Mutating a minibinder against a winged helix-turn-helix protein

The target is a winged helix-turn-helix domain-containing protein from an Alphaproteobacteria bacterium.

Target sequence: MAEKLPILIADSQAVSRSAIESVLVYYERIQGVDVCTPEAAADSEIIAERCIALGADAAAFLGSRAQVHMVKPLRMGALLDRLVRMEKVEARRGGDDLLHFAGWILDVVHSTLRKEGDVQNEIRLTEKELSILRILYEHTDRSVSRDVLLDKVWGYVDGVETHTLETHIYRLRQKIEDDPAMPRILLTTEAGYQLNRGKPVC

Starting binder sequence: NDNIKVTKKNIKKAFKKLVKEVKKEAKKRKLSEDDKQTLISMVDYMLSHPLPDETYLKFIKEILKILRAGD

Predicted structure:
């Protein structure tokens, strides 16, 4: 039975590292987090999926050795949200954070897609792409109108002329459809868009 | 209970003082603008989240201690 590996936060600035450590003390739900230099993170045996590079220096030094890169100026709420998401994935599999549709697995915490049974290939999603899929997933068997998606994802008011949604739908289809020109998962309907989740198991 | 008072005002004053000290120490240490704003963001985050009042004061003291220690 494997011990839970720590999450590394790599930051080149000593004052920033100390401040992050001090904030984390006040959040008891965030355990097993080590704040270190990029050099120490590179020398560790911690896997890339549990390593966060903060700022350009750490990102440049670590590259793919840290799967998560966060830019400065750092929003502390964004860092804490990422840590909570990483913790939830480690503690729970197949919970509310993994959404299954049409042979895909959407990891809400890491904003990734992978095919069921394929542990090697993950596709990263943008924040907008994730939001679209989540909204459509929650409306099983129903279309979600263009205006509702524009409002919920971008905050656009009715009647705004934009192609933003259609561009994102196009990009999503490139990621999830066998043939994007003939979509079978992310459908256009008369009333809007619909996610075909596949046949029910029960 | 009419005595909703000074406690929140005192905390806001302490945070303003902390932000001034962060800017002072950032200049002294020649921190980049991004690193300075990162420290300020941490301070602002703590103020905006519901913690007991004495916890805020404790946090302020600790950050000031870290900034002044230099290490």
């Amino acid at each position: 039975m494997a011990e839970k590996l720590p999450i590394l936060i790599a930051d080149s600035q000593a004052v920033s590292r100390s401040a992050i450590e001090s904030v984390l003390v006040y959040y008891e739900r965030i355990q097993g987090v080590d704040v270190c230099t990029p050099e120490a993170a590179a020398d560790s045996e911690i896997i890339a999926e549990r390593c966060i590079a903060l700022g350009a220096d750490a990102a440049a030094f670590l590259g793919s050795r840290a799967q998560v890169h966060m830019v400065k100026p750092l929003r502390m709420g964004a860092l804490l949200d990422r840590l909570v998401r990483m913790e939830k994935v480690e503690a729970r599999r197949g919970g509310d954070d993994l959404l299954h549709f049409a042979g895909w697995i959407l990891d809400v915490v890491h904003s990734t897609l992978r095919k069921e049974g394929d542990v090697q290939n993950e596709i990263r999603l943008t924040e907008k792409e994730l939001s679209i899929l989540r909204i459509l997933y929650e409306h099983t068997d129903r279309s979600v109108s263009r205006d509702v998606l524009l409002d919920k994802v971008w905050g656009y008011v009715d009647g705004v002329e934009t192609h933003t949604l259609e561009t994102h739908i196009y990009r999503l289809r490139q990621k999830i459809e066998d043939d994007p020109a003939m979509p079978r998962i992310l459908l256009t309907t008369e009333a809007g868009y619909q996610l075909n989740r596949g046949k029910p198991v029960c | 209970n009419d005595n909703i008072k000074v406690t929140k005002k005192n905390i806001k004053k302490a945070f303003k003082k902390l932000v001034k000290e962060v800017k002072k120490e950032a200049k002294k240490r020649k921190l980049s603008e991004d690193d300075k704003q990162t420290l300020i963001s941490m301070v602002d985050y703590m103020l905006s989240h519901p913690l007991p009042d004495e916890t805020y004061l404790k946090f302020i003291k600790e950050i000031l201690k870290i900034l002044r220690a230099g290490d």

All structures and binding effects described here are predicted by computation, not measured.

The first mutant, D34N/Q37M in the binder's second helix, leaves predicted binding essentially unchanged. Met37 lies against the target's Pro73 as glutamine did, while Asn34 keeps contact with the target's Lys72 but leaves Pro73. Binder Ser41 also loses its hydrogen bond to the backbone of target Met76. These losses appear tolerable, and the starting design remains the parent sequence, the best so far and the basis for the next mutant.

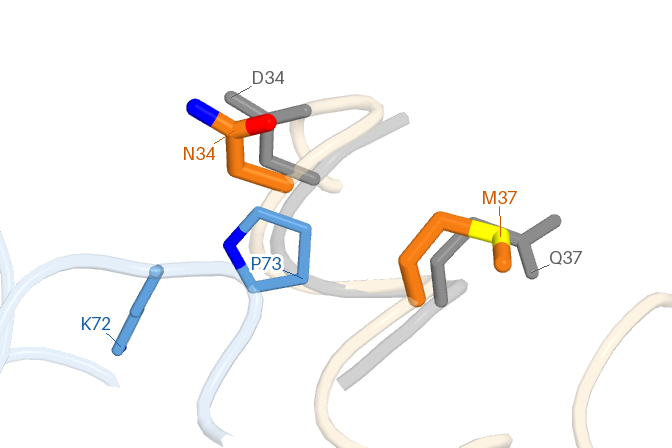
D34N/Q37M beside target Lys72 and Pro73, with old side chains in gray, new ones in orange and target residues in blue. These views use one predicted model apiece and draw its polar contacts as dashes; the description keeps to bonds found in a majority of the models.

With D35Q, also in helix 2, computed binding drops sharply. Asp35 touches the target's Gln13 and forms a salt bridge with its Lys72. Glutamine is longer and uncharged, but the mutant cannot be placed reliably on the target, so the cause is uncertain.

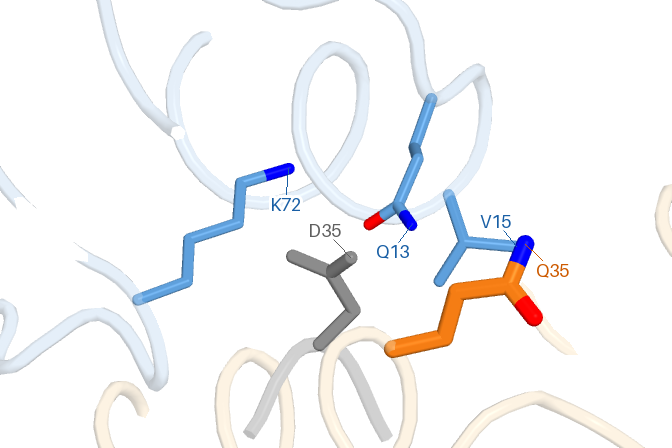
D35Q with target Gln13, Val15 and Lys72.

M42S, midway along helix 2, performs about as well as the parent sequence in silico. Methionine rests on the target's Ala19, Ile20 and Met76, whereas serine only grazes Ala19, Val23 and Met76. The binder shifts, losing the Asp35 salt bridge but bringing its Thr38 against target Ser16 and its Tyr45 against target Val23. New contacts may offset the lost ones.

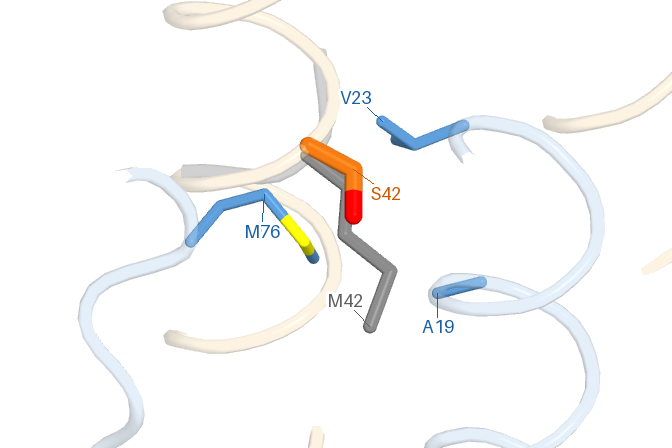
M42S with target Ala19, Val23 and Met76.

Predicted affinity is also about the same for D35L. Leucine cannot form the salt bridge, but it lies against the target's Gln13 and Ser16 as the binder shifts. The negative charge therefore seems dispensable, and its loss alone does not explain D35Q.

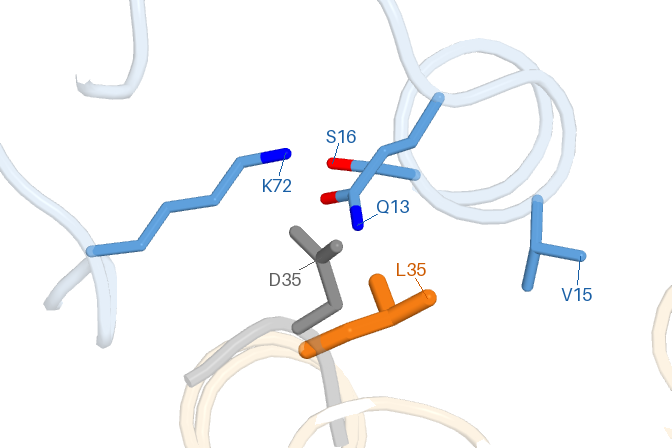
D35L with target Gln13, Val15, Ser16 and Lys72.

The helix 2 pair Q37Y/S41G makes little difference to computed binding. Tyrosine takes over the contact with target Pro73. Glycine gives up the hydrogen bonds from Ser41 to the backbone of target Leu74 and Met76, so these bonds appear nonessential, at least alongside Tyr37.

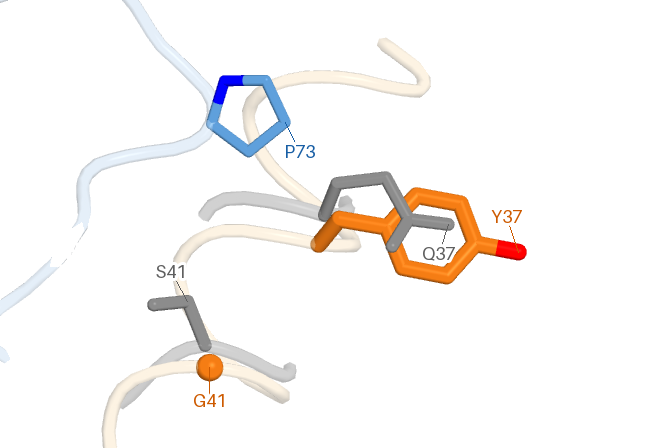
Q37Y/S41G with target Pro73.

S41I reduces predicted binding, and no dependable model of the complex emerges. Since a mutant carrying glycine here is tolerated, the likely problem is that branched isoleucine needs more room than serine against the target's backbone.

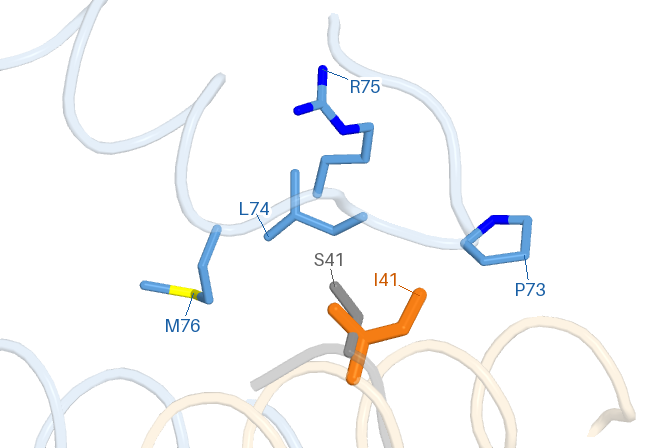
S41I with target Pro73, Leu74, Arg75 and Met76.

L39D/I63F/I66L, spanning helices 2 and 3, underperforms in silico. In the parent sequence these positions touch the target's Val15, Ala19 and Ser18, respectively. A charge beside valine or a large ring against alanine could be costly, but the mutant's placement is uncertain and no single change can be blamed.

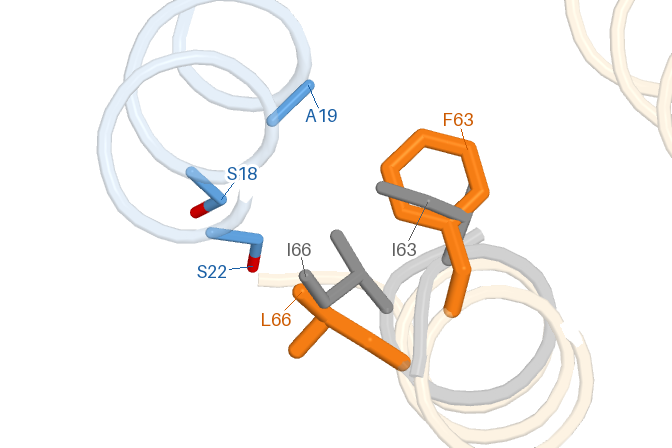
I63F and I66L, overlaid on the parent complex, with target Ser18, Ala19 and Ser22.

For T55F/F59W, in helix 3, predicted binding is improved. Phe55 replaces threonine against the target's Tyr26, offering a broader nonpolar face. Trp59 keeps phenylalanine's contacts with target Val23 and Tyr26 and also reaches Ser22, forming a hydrogen bond that phenylalanine's ring cannot. Either change may supply the gain, and the pair becomes part of the parent sequence.

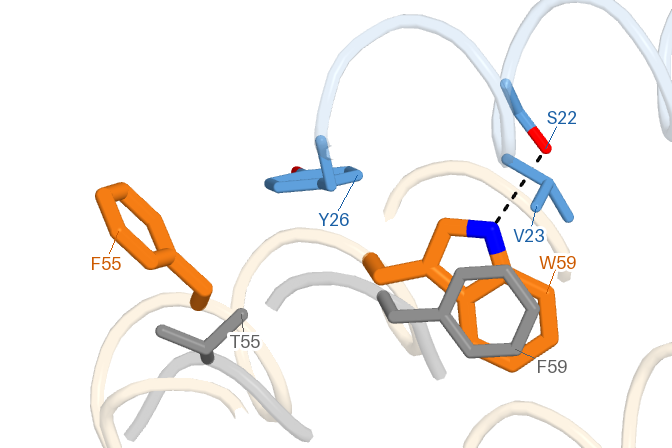
T55F/F59W with target Ser22, Val23 and Tyr26.

D34W/M42Y/F55Y lowers predicted affinity. Trp34 still meets the target's Lys72 and Pro73. Tyr42 leaves target Ile20, spreads over Ala19, Val23 and Met76, and hydrogen-bonds to Ser22, but Tyr55 has no lasting contact with target Tyr26. The binder sits differently, perhaps to accommodate the added bulk, although the three effects cannot be separated.

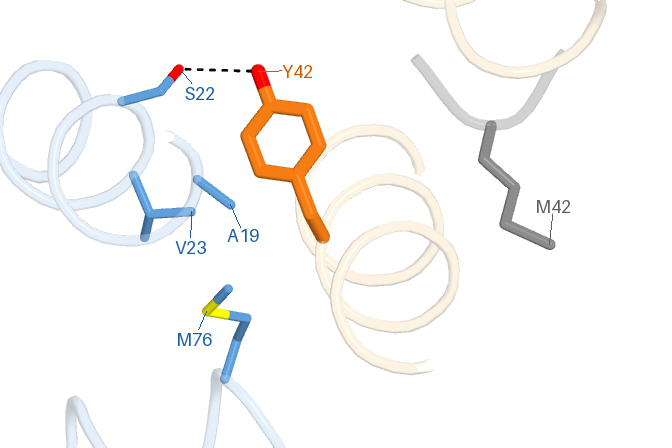
M42Y with target Ala19, Ser22, Val23 and Met76.

R29F, in helix 1, sends computed binding far down. Arg29 lies against the target's Val15, and phenylalanine yields no trustworthy arrangement. That contact also disappears in M42S and D35L without penalty, so it does not explain the drop.

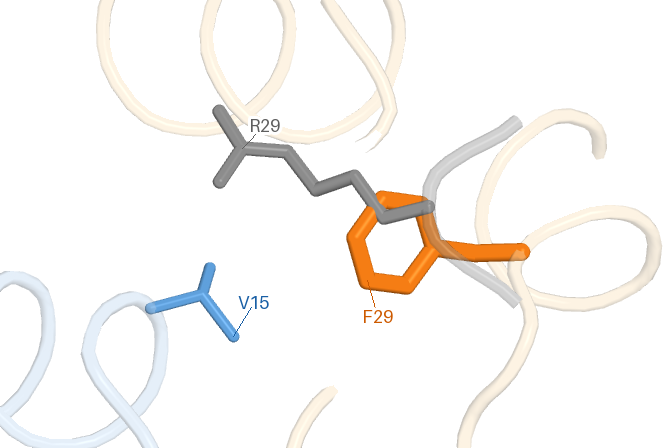
R29F with target Val15.

S41W/M42R/F55M strongly underperforms the parent sequence in silico, with no reliable placement. Tryptophan may crowd the target backbone that Ser41 bonds to, and arginine brings charge to a position facing the nonpolar target residues Ala19 and Ile20. Methionine also removes the ring beside target Tyr26. Any of these could contribute.

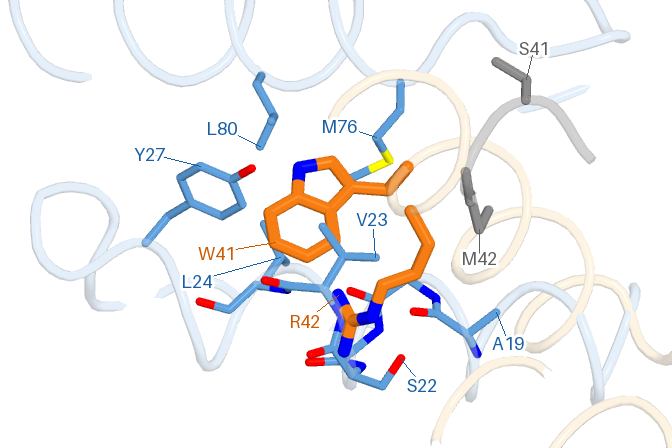
S41W and M42R, overlaid on the parent complex, with target residues including Ala19, Ile20, Val23 and Met76.

Predicted binding is reduced by Y45P in helix 2. Tyrosine covers the target's Tyr27, Met76, Gly77 and Leu80, whereas proline makes no persistent contact and tends to disrupt helices. The binder shifts, and its Leu51 and Trp59 reach target Tyr27, apparently without making up for the lost ring.

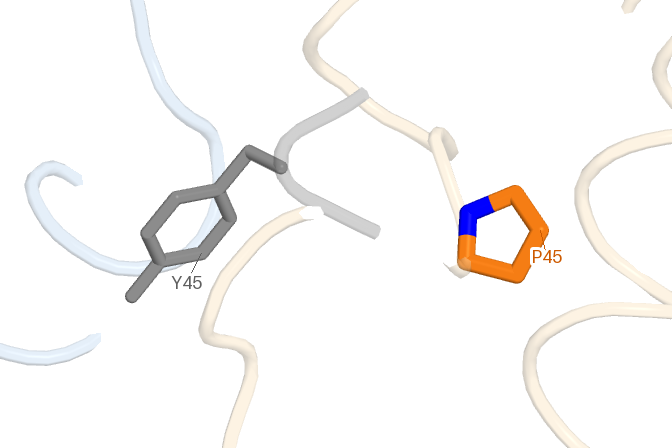
Y45P, with no target residue near enough to be drawn.

M42V outperforms the parent sequence in silico. Valine keeps methionine's contact with target Ala19 but gives up Ile20, and a shift brings binder Leu31 against target Val15. Given that serine is neutral here, a compact nonpolar side chain may let the helix settle while preserving some hydrophobic contact. Val42 is carried forward.

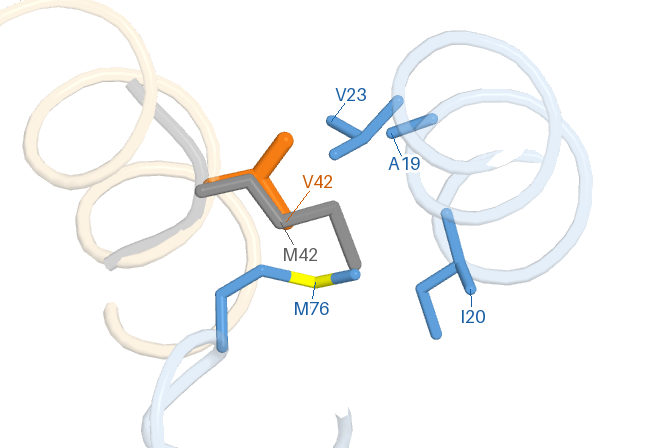
M42V with target Ala19, Ile20, Val23 and Met76.

Computed binding goes down with T38A/F55S, in helices 2 and 3. Ala38 touches the target's Ser16 and Leu74 but lacks threonine's hydroxyl, which bonds to the Leu74 backbone. Ser55 loses contact with target Tyr26, and the binder adopts a different position. Either loss could account for the decline.

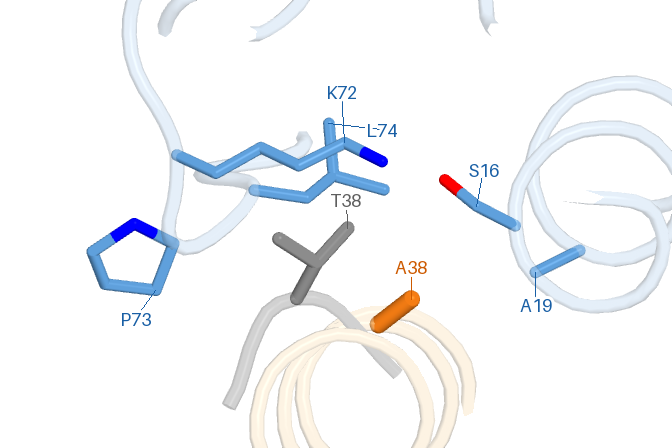
T38A with target Ser16, Ala19, Lys72, Pro73 and Leu74.

With S41R, predicted affinity is much lower. Arginine hydrogen-bonds to the backbone of target Pro73 and Leu74, but puts its positive charge near the target's Arg75. The binder shifts, pulling its Arg29 and Leu31 off target Val15. Repulsion probably adds to the size problem suggested by isoleucine.

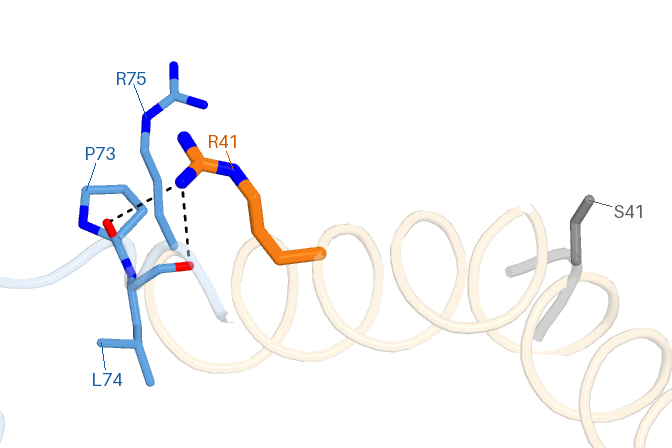
S41R with target Pro73, Leu74 and Arg75.

I11P/D35N/T38A greatly reduces predicted binding. Asn35 trades the salt bridge with target Lys72 for a hydrogen bond to the backbone of target Ser16, and Ala38 again loses the bond to target Leu74. Binder position 11 has no sustained target contact before or after, but proline there could destabilize helix 1. The binder shifts, and the damage cannot be assigned to one change.

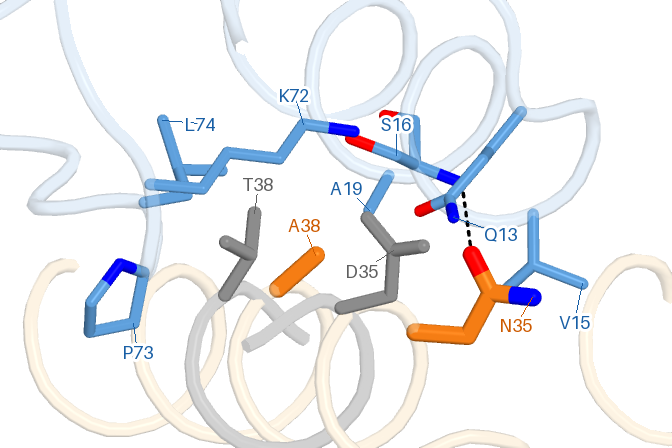
D35N and T38A with target residues including Gln13, Ser16, Lys72 and Leu74.

For Q37M/L51W, computed binding falls steeply. Met37 keeps the contact with target Pro73. In the loop between helices 2 and 3, Leu51 rests on target Tyr26, whereas Trp51 bonds to it through its own backbone. The binder moves, and its Trp59 comes off Tyr26. Because Q37M was tolerated in an earlier mutant, the bulky tryptophan is the likelier cause.

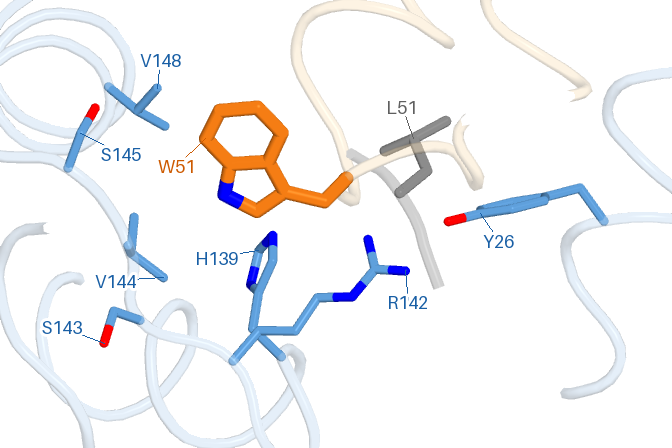
L51W with target residues including Tyr26, His139, Arg142 and Val144.

A26S/K30G/D35N raises predicted affinity. Binder positions 26, in helix 1, and 30, in the following loop, make no stable target contact before or after. Asn35 stays against target Gln13 and replaces the salt bridge to Lys72 with a hydrogen bond, while removing a negative charge near the target's Asp11. That relief may help, as may glycine's freedom in the loop, but no change is tested alone. All three are kept.

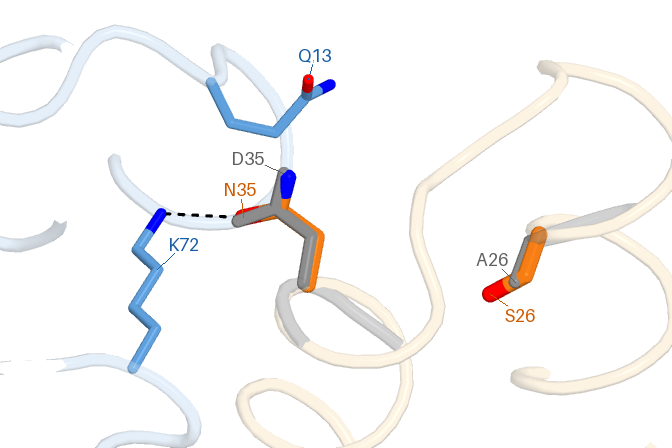
A26S and D35N with target Gln13 and Lys72.

This mutant is the best design overall. It carries A26S/K30G/D35N/M42V/T55F/F59W, has a confidently modelled interface, and far outperforms the starting design in silico.

Final binder sequence: NDNIKVTKKNIKKAFKKLVKEVKKESKKRGLSEDNKQTLISVVDYMLSHPLPDEFYLKWIKEILKILRAGD

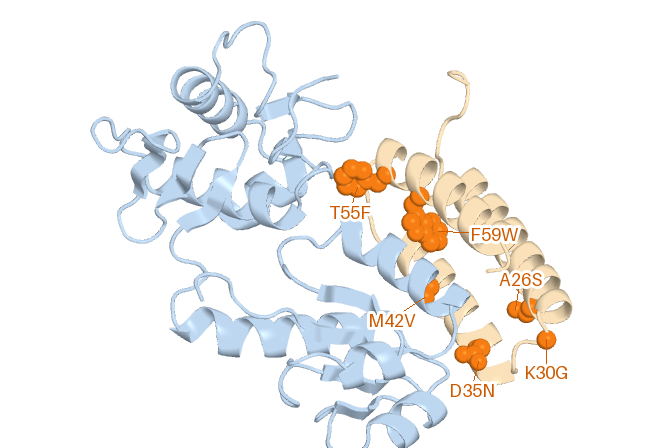
The final complex, with the target in pale blue, the binder in pale orange and side chains that differ from the start as orange spheres.

The predictions favor a binder whose second and third helices cover the target's helical surface from Val15 to Tyr27, with helix 2 also following the stretch from Lys72 to Leu80. Aromatic side chains suit one end of this site: binder Tyr45 over target Tyr27, Met76, Gly77 and Leu80, and binder Phe55 and Trp59 around target Tyr26, with Trp59 also bonding to Ser22. In the middle, they favor compact, nonpolar Val42 against target Ala19, with the binder's Leu39, Met46, Ile63 and Ile66 retained nearby.

Along the target's loop, the favored binder residues are small and polar: Thr38 and Ser41 against the backbone, and Asn35 beside Lys72, where a salt bridge seems unnecessary. Binder positions 34 and 37 appear more permissive. The predictions argue against bulk or positive charge at binder position 41, proline at 45, phenylalanine in place of Arg29 and glutamine at 35. Less certainly, since these changes come only in combinations, they discourage large polar side chains at 42, alanine at 38 and tryptophan at 51.